Biochemist: The target is the response regulator SaeR from Bacillota, with this sequence: MCIDQIQHKVTVDNQEISLTSREFDILHILAVNRGVVLSSETIFRKVWKEEYYQSNNTVMVHISRIRDKIEKHMNGQKLIQTVWGVGYKIEK

The starting minibinder is: PSVREVAESIFRVLRPIYPLRSAEDDFMALKRAYNRAEALGLSDDDQDRVLFIVQRLIAEAKAAQ

The two are predicted to dock like this:
């Protein structure tokens, strides 16, 4: 998987994946922080640059959409891992 | 139509499909609402607004149960 911040483009096996601006930003922040678990609050604050509120499911919904769009091109491999009770990470 | 009118229209379609009795139902309803907003060609900001409005509509519907 290749993430190009300058061109705002994601490619898996030479296939360009169409993500919304928010989906790309979430993927990018997880990728530049590989191995680090980022909480939903941290992701929300960095991507939306707004105050985080309780019961905000926005990040979880966006993560799910990213998974649906990308993981079908990854031959059953998981890209984004959920660390239950803590947040999300990309390995390596 | 306004972003609120779009969100309410989407929720009206989704409400009979999802009984809103579990966190999984809530999540699936939200995900489908966001997917519909994207399919309608709404901007990223308007898609987020739809998601926030539908979250509130779900909470209101659950409180009425």
């Amino acid at each position: 998987m290749c993430i190009d911040q300058i061109q705002h483009k994601v490619t898996v096996d030479n296939q360009e994946i169409s993500l919304t601006s928010r989906e790309f930003d979430i993927l990018h922040i997880l990728a530049v922080n590989r191995g680090v678990v980022l909480s939903s609050e941290t992701i929300f604050r960095k991507v939306w640059k707004e105050e985080y509120y309780q019961s905000n499911n926005t990040v979880m919904v966006h993560i799910s959409r990213i998974r649906d769009k990308i993981e079908k091109h990854m031959n059953g491999q998981k890209l984004i891992q959920t660390v239950w009770g803590v947040g999300y990470k990309i390995e390596k | 139509p306004s972003v609120r009118e779009v969100a309410e229209s989407i929720f009206r379609v989704l409400r009979p499909i999802y009984p809103l009795r579990s966190a999984e139902d809530d999540f699936m309803a939200l995900k489908r609402a966001y997917n519909r907003a994207e399919a309608l060609g709404l901007s990223d900001d308007d898609q987020d607004r739809v998601l926030f409005i539908v979250q509130r509509l779900i909470a209101e519907a659950k409180a009425a149960q």

Structural biologist: The structures and changes in binding are all predictions, not measurements.

Biochemist: How does the binder fare with Y34→E?

Structural biologist: It scores far below the start. On helix 2, Y34 lies against the target's V61, H62 and R65 and hydrogen-bonds to H62. The mutant cannot be placed reliably, perhaps because a carboxylate is a poor cover for that partly nonpolar patch.

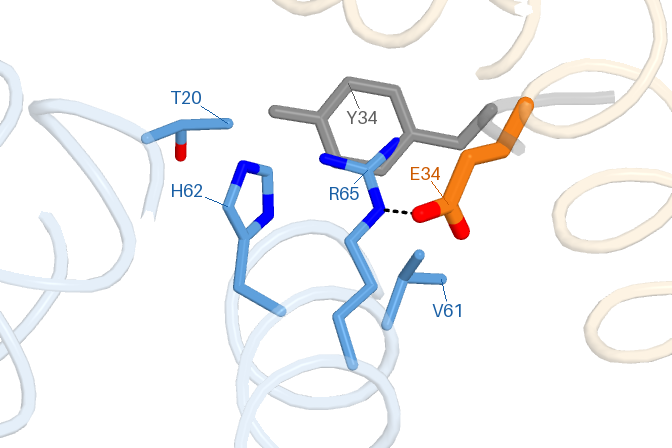
Y34→E near target V61, H62 and R65, with the old side chain gray, the new one orange and target residues blue. Here and below, any dashes link polar atoms that lie close in one sampled model; a bond that most other predictions lack is treated as absent in the text.

Biochemist: What about P16→K?

Structural biologist: That scores about level with the start, so proline stays. Neither residue makes a lasting contact with the target from this spot on helix 1.

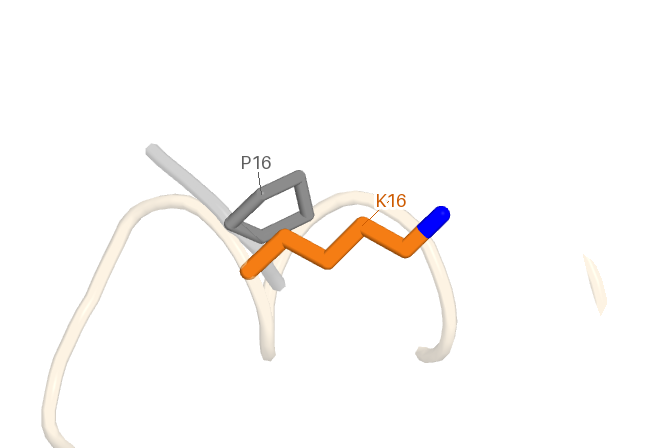
P16→K, with no target residue near enough to draw.

Biochemist: And D48→H + F52→L?

Structural biologist: The pair scores below the start. On helix 3, D48 forms a salt bridge with target R22 and hydrogen bonds with W48 and H62, while F52 rests on target F44 and T58. The mutant's binding mode is uncertain. Losing the charge, the phenyl ring or both could be responsible.

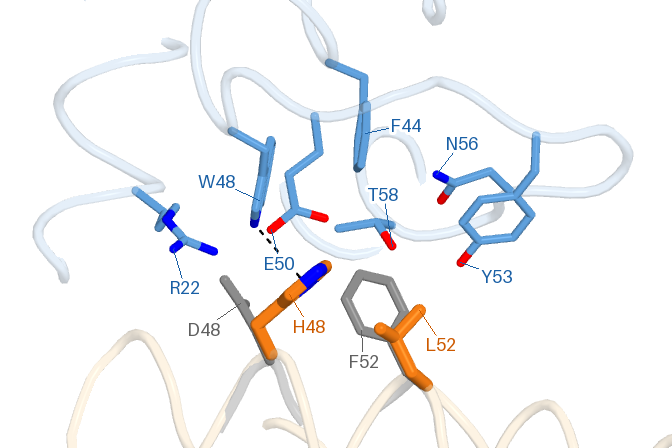
D48→H + F52→L beside target R22, F44, W48 and T58.

Biochemist: What happens with N35→R + E38→D?

Structural biologist: This mutant also scores below the start. On helix 2, N35 hydrogen-bonds to target R65, and E38 pairs with R65 and K69. No dependable arrangement emerges afterward. Arginine might repel R65, or the shorter aspartate might fall out of reach.

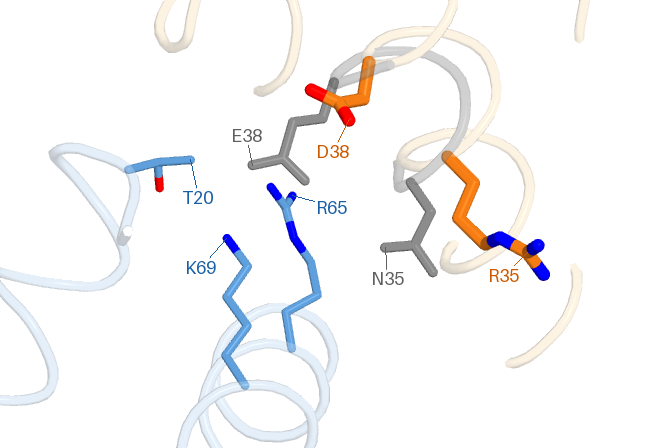
N35→R + E38→D near target R65 and K69.

Biochemist: How about L30→A?

Structural biologist: It scores above the start and becomes the running best. Leucine on helix 2 leans on target N57, whereas alanine just grazes V61. The binder's K31 now meets V61 and its F52 meets target W48, though its D45 loses a salt bridge to R22. A smaller side chain may let the surrounding surfaces settle together.

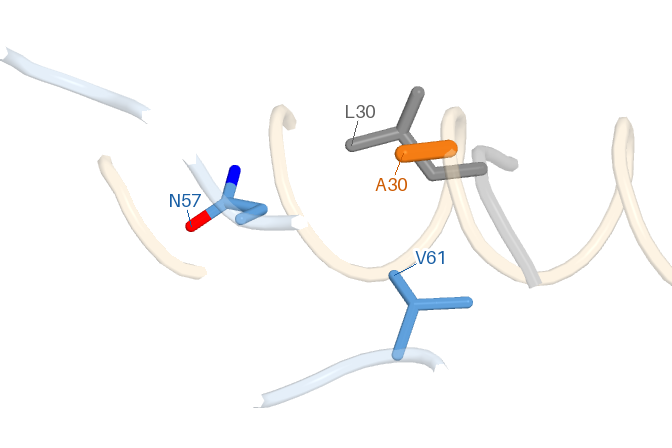
L30→A beside target N57 and V61.

Biochemist: With that alanine in place, what does F27→D do?

Structural biologist: The mutant scores far below the running best. F27, on helix 2, covers the target's M60, V61 and S64, and with aspartate the docking becomes uncertain. Burying a charge against methionine and valine is probably costly.

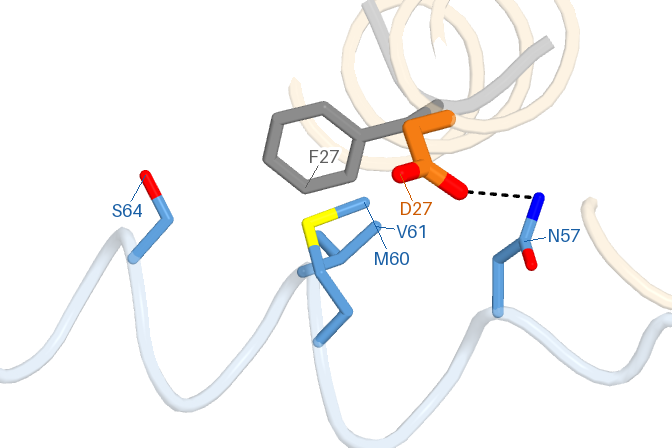
F27→D facing target M60, V61 and S64.

Biochemist: And E38→K + Q55→E?

Structural biologist: Together they score far below the running best. Beforehand, E38 bridges to target R65 and K69, and Q55 on helix 3 hydrogen-bonds to target Y53, T58 and the N57 backbone. The new contacts cannot be trusted. Lysine brings positive charge toward a positive patch, and glutamate lacks glutamine's hydrogen-bond donor, so either swap could hurt.

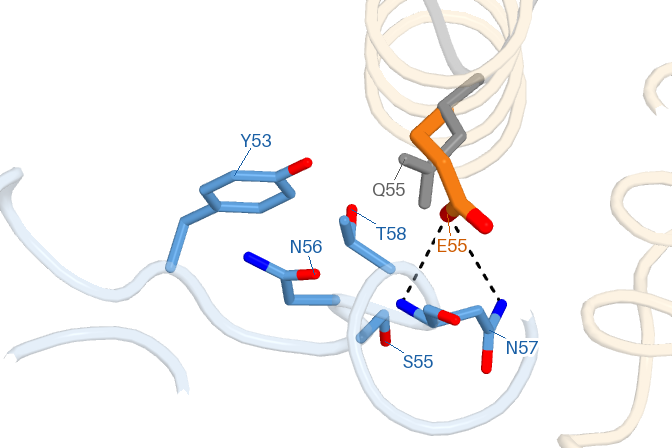
The Q55→E swap near target Y53, N57 and T58.

Biochemist: What does A30→F give?

Structural biologist: A design that scores far below the running best. Alanine only brushes target V61, and phenylalanine leaves the binder without a well-defined placement. With alanine ahead of both leucine and phenylalanine, space here seems limited.

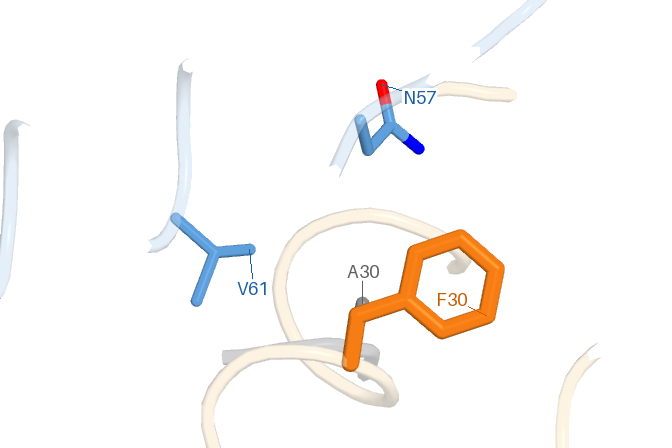
A30→F beside target N57 and V61.

Biochemist: How does D44→E compare?

Structural biologist: It scores above the running best and is carried forward with A30. This helix 3 residue keeps its contact with target T20 and its hydrogen bonds to S21, and now also nestles against S21. The extra methylene may give a more comfortable reach. Elsewhere, the binder gives up E38's salt bridge to K69, D48's hydrogen bond to H62 and L51's contact with V61.

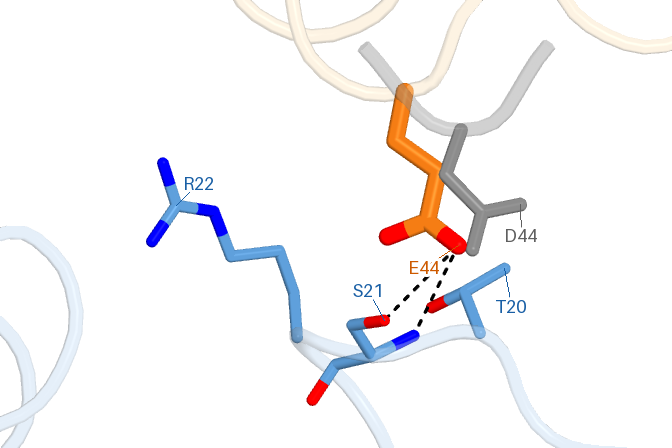
D44→E alongside target T20, S21 and R22.

Biochemist: And Q55→D?

Structural biologist: That one scores below the running best. Aspartate still hydrogen-bonds to target Y53 and N57 but loses glutamine's bond to T58. The binder's D48 and L51 recover their lost contacts, while its E44 drops a hydrogen bond to S21. The shorter side chain may be unable to span N57 and T58.

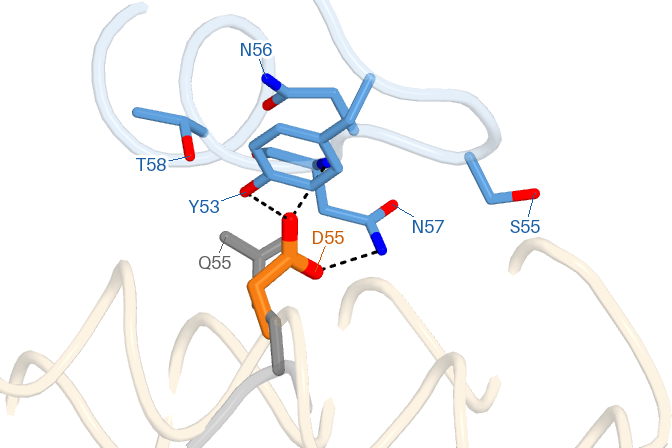
Q55→D near target Y53, N57 and T58.

Biochemist: What about Y34→Q + E38→W?

Structural biologist: It scores far below the running best. Glutamine retains tyrosine's contact with target V61 but lets go of H62 and R65, and tryptophan replaces the salt bridge to R65 with a glancing touch. The binder's K31 also loses packing against V61 and S64. Either swap could be loosening helix 2.

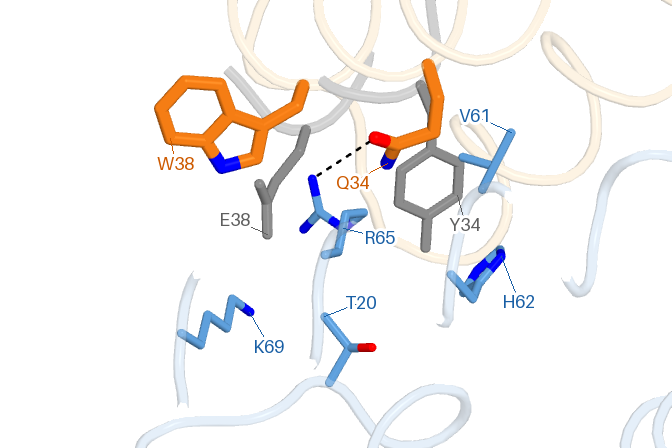
Y34→Q + E38→W facing target V61, H62, R65 and K69.

Biochemist: How does F27→L + Y34→L turn out?

Structural biologist: This mutant scores above the running best, so both leucines join A30 and E44. L27 still covers target M60 and V61, though not S64. L34 sits against V61, H62 and R65 without tyrosine's hydrogen bond. On helix 3, E44 gains a hydrogen bond to the backbone of target R22, and D45 regains its salt bridge. Nonpolar packing seems sufficient at both swapped sites, though this pair alone cannot apportion the gain.

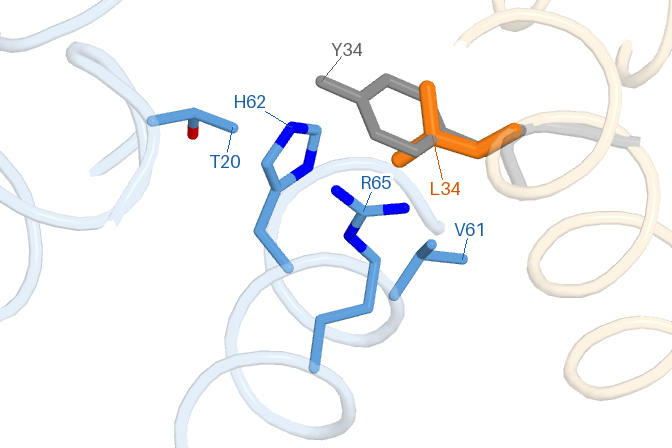
The Y34→L swap against target V61, H62 and R65.

Biochemist: And E38→W by itself?

Structural biologist: Alone, it scores far below the running best. The salt bridge to target R65 disappears, and tryptophan hardly reaches that arginine. No other contact changes, which suggests that the charge pair matters a great deal.

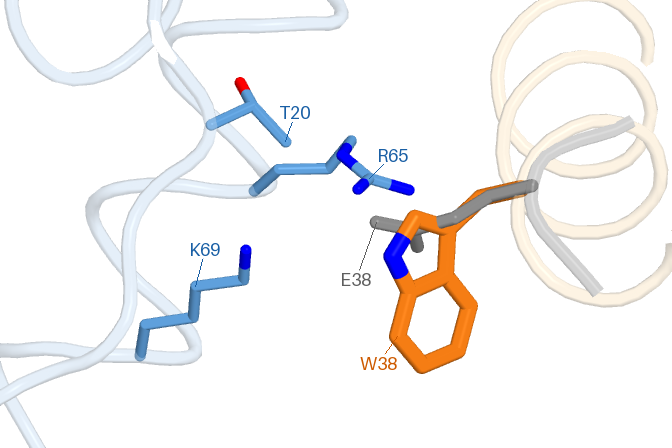
E38→W near target R65 and K69.

Biochemist: What does the reversal E44→D do?

Structural biologist: It scores far below the running best. Aspartate keeps a hydrogen bond to target S21 but loses the backbone bonds to S21 and R22 and the packing against T20 and S21. The binder's F52 also leaves target F44 and T58, although E38 and L51 regain contacts. Since the charge is unchanged, length is the likely difference.

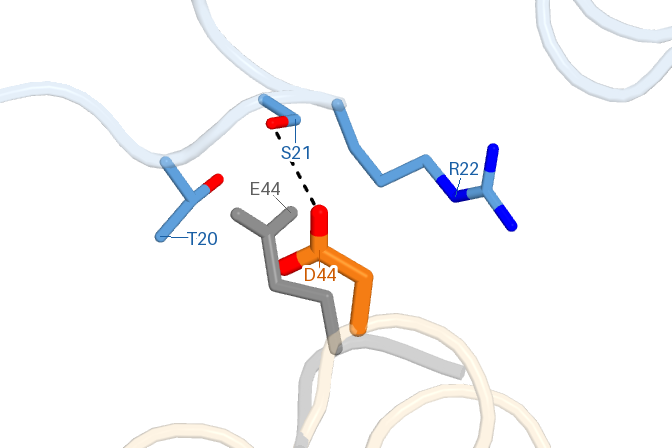
E44→D alongside target T20, S21 and R22.

Biochemist: How about Q55→H?

Structural biologist: Histidine scores far below the running best. It touches target N57 and T58, but glutamine's hydrogen bonds to the N57 backbone and T58 are gone, and the binder's F52 shifts from T58 to Y53. The ring probably cannot position its polar atoms as the flexible amide side chain does.

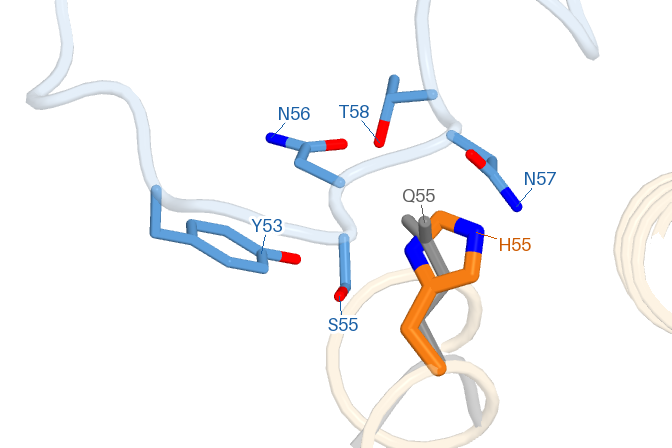
Q55→H near target Y53, N57 and T58.

Biochemist: And L27→F?

Structural biologist: It scores about even with the running best, so leucine stays. Phenylalanine keeps target M60 and V61 and adds S64, to no clear benefit. That points to Y34→L as the main source of the earlier double swap's gain.

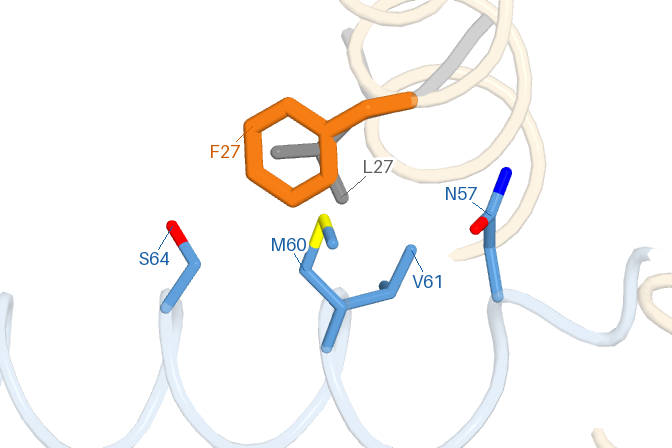
L27→F facing target M60, V61 and S64.

Biochemist: Which design comes out best overall?

Structural biologist: The one with F27→L + L30→A + Y34→L + D44→E. It scores far above the start, and its interface is predicted with confidence. Its sequence is: PSVREVAESIFRVLRPIYPLRSAEDDLMAAKRALNRAEALGLSEDDQDRVLFIVQRLIAEAKAAQ

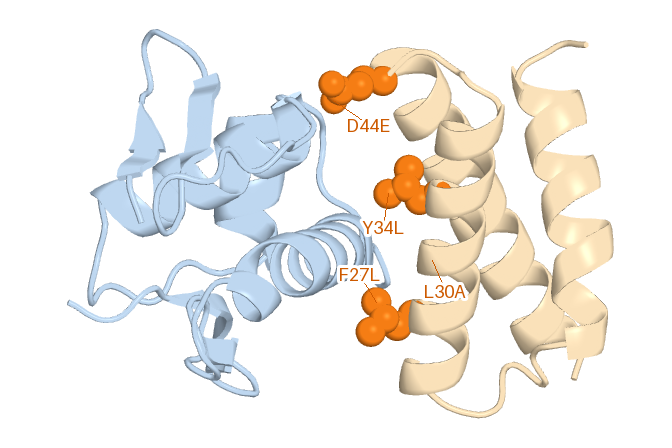
The whole final complex, with the target pale blue, the binder pale orange and side chains that differ from the start as orange spheres.

Biochemist: So what does this target want from a binder?

Structural biologist: On binder helix 2, the predictions favor nonpolar cover for the target's M60, V61 and H62: leucine or phenylalanine at 27 and leucine at 34, with a small alanine at 30. Glutamate at 38 pairs with target R65. On helix 3, they favor glutamate at 44, long enough to reach the backbone of target S21 and R22, and glutamine at 55 to hydrogen-bond with N57 and T58.

The binder's K31 pairs with target D68, its N35 bonds to R65, its D45 and D48 pair with R22, and its L51 and F52 cover the patch around T58, though none of these is swapped alone. The predictions argue against acids at 27 or 34, bulk at 30, losing the acid at 38, shortening 44, and aspartate or histidine at 55.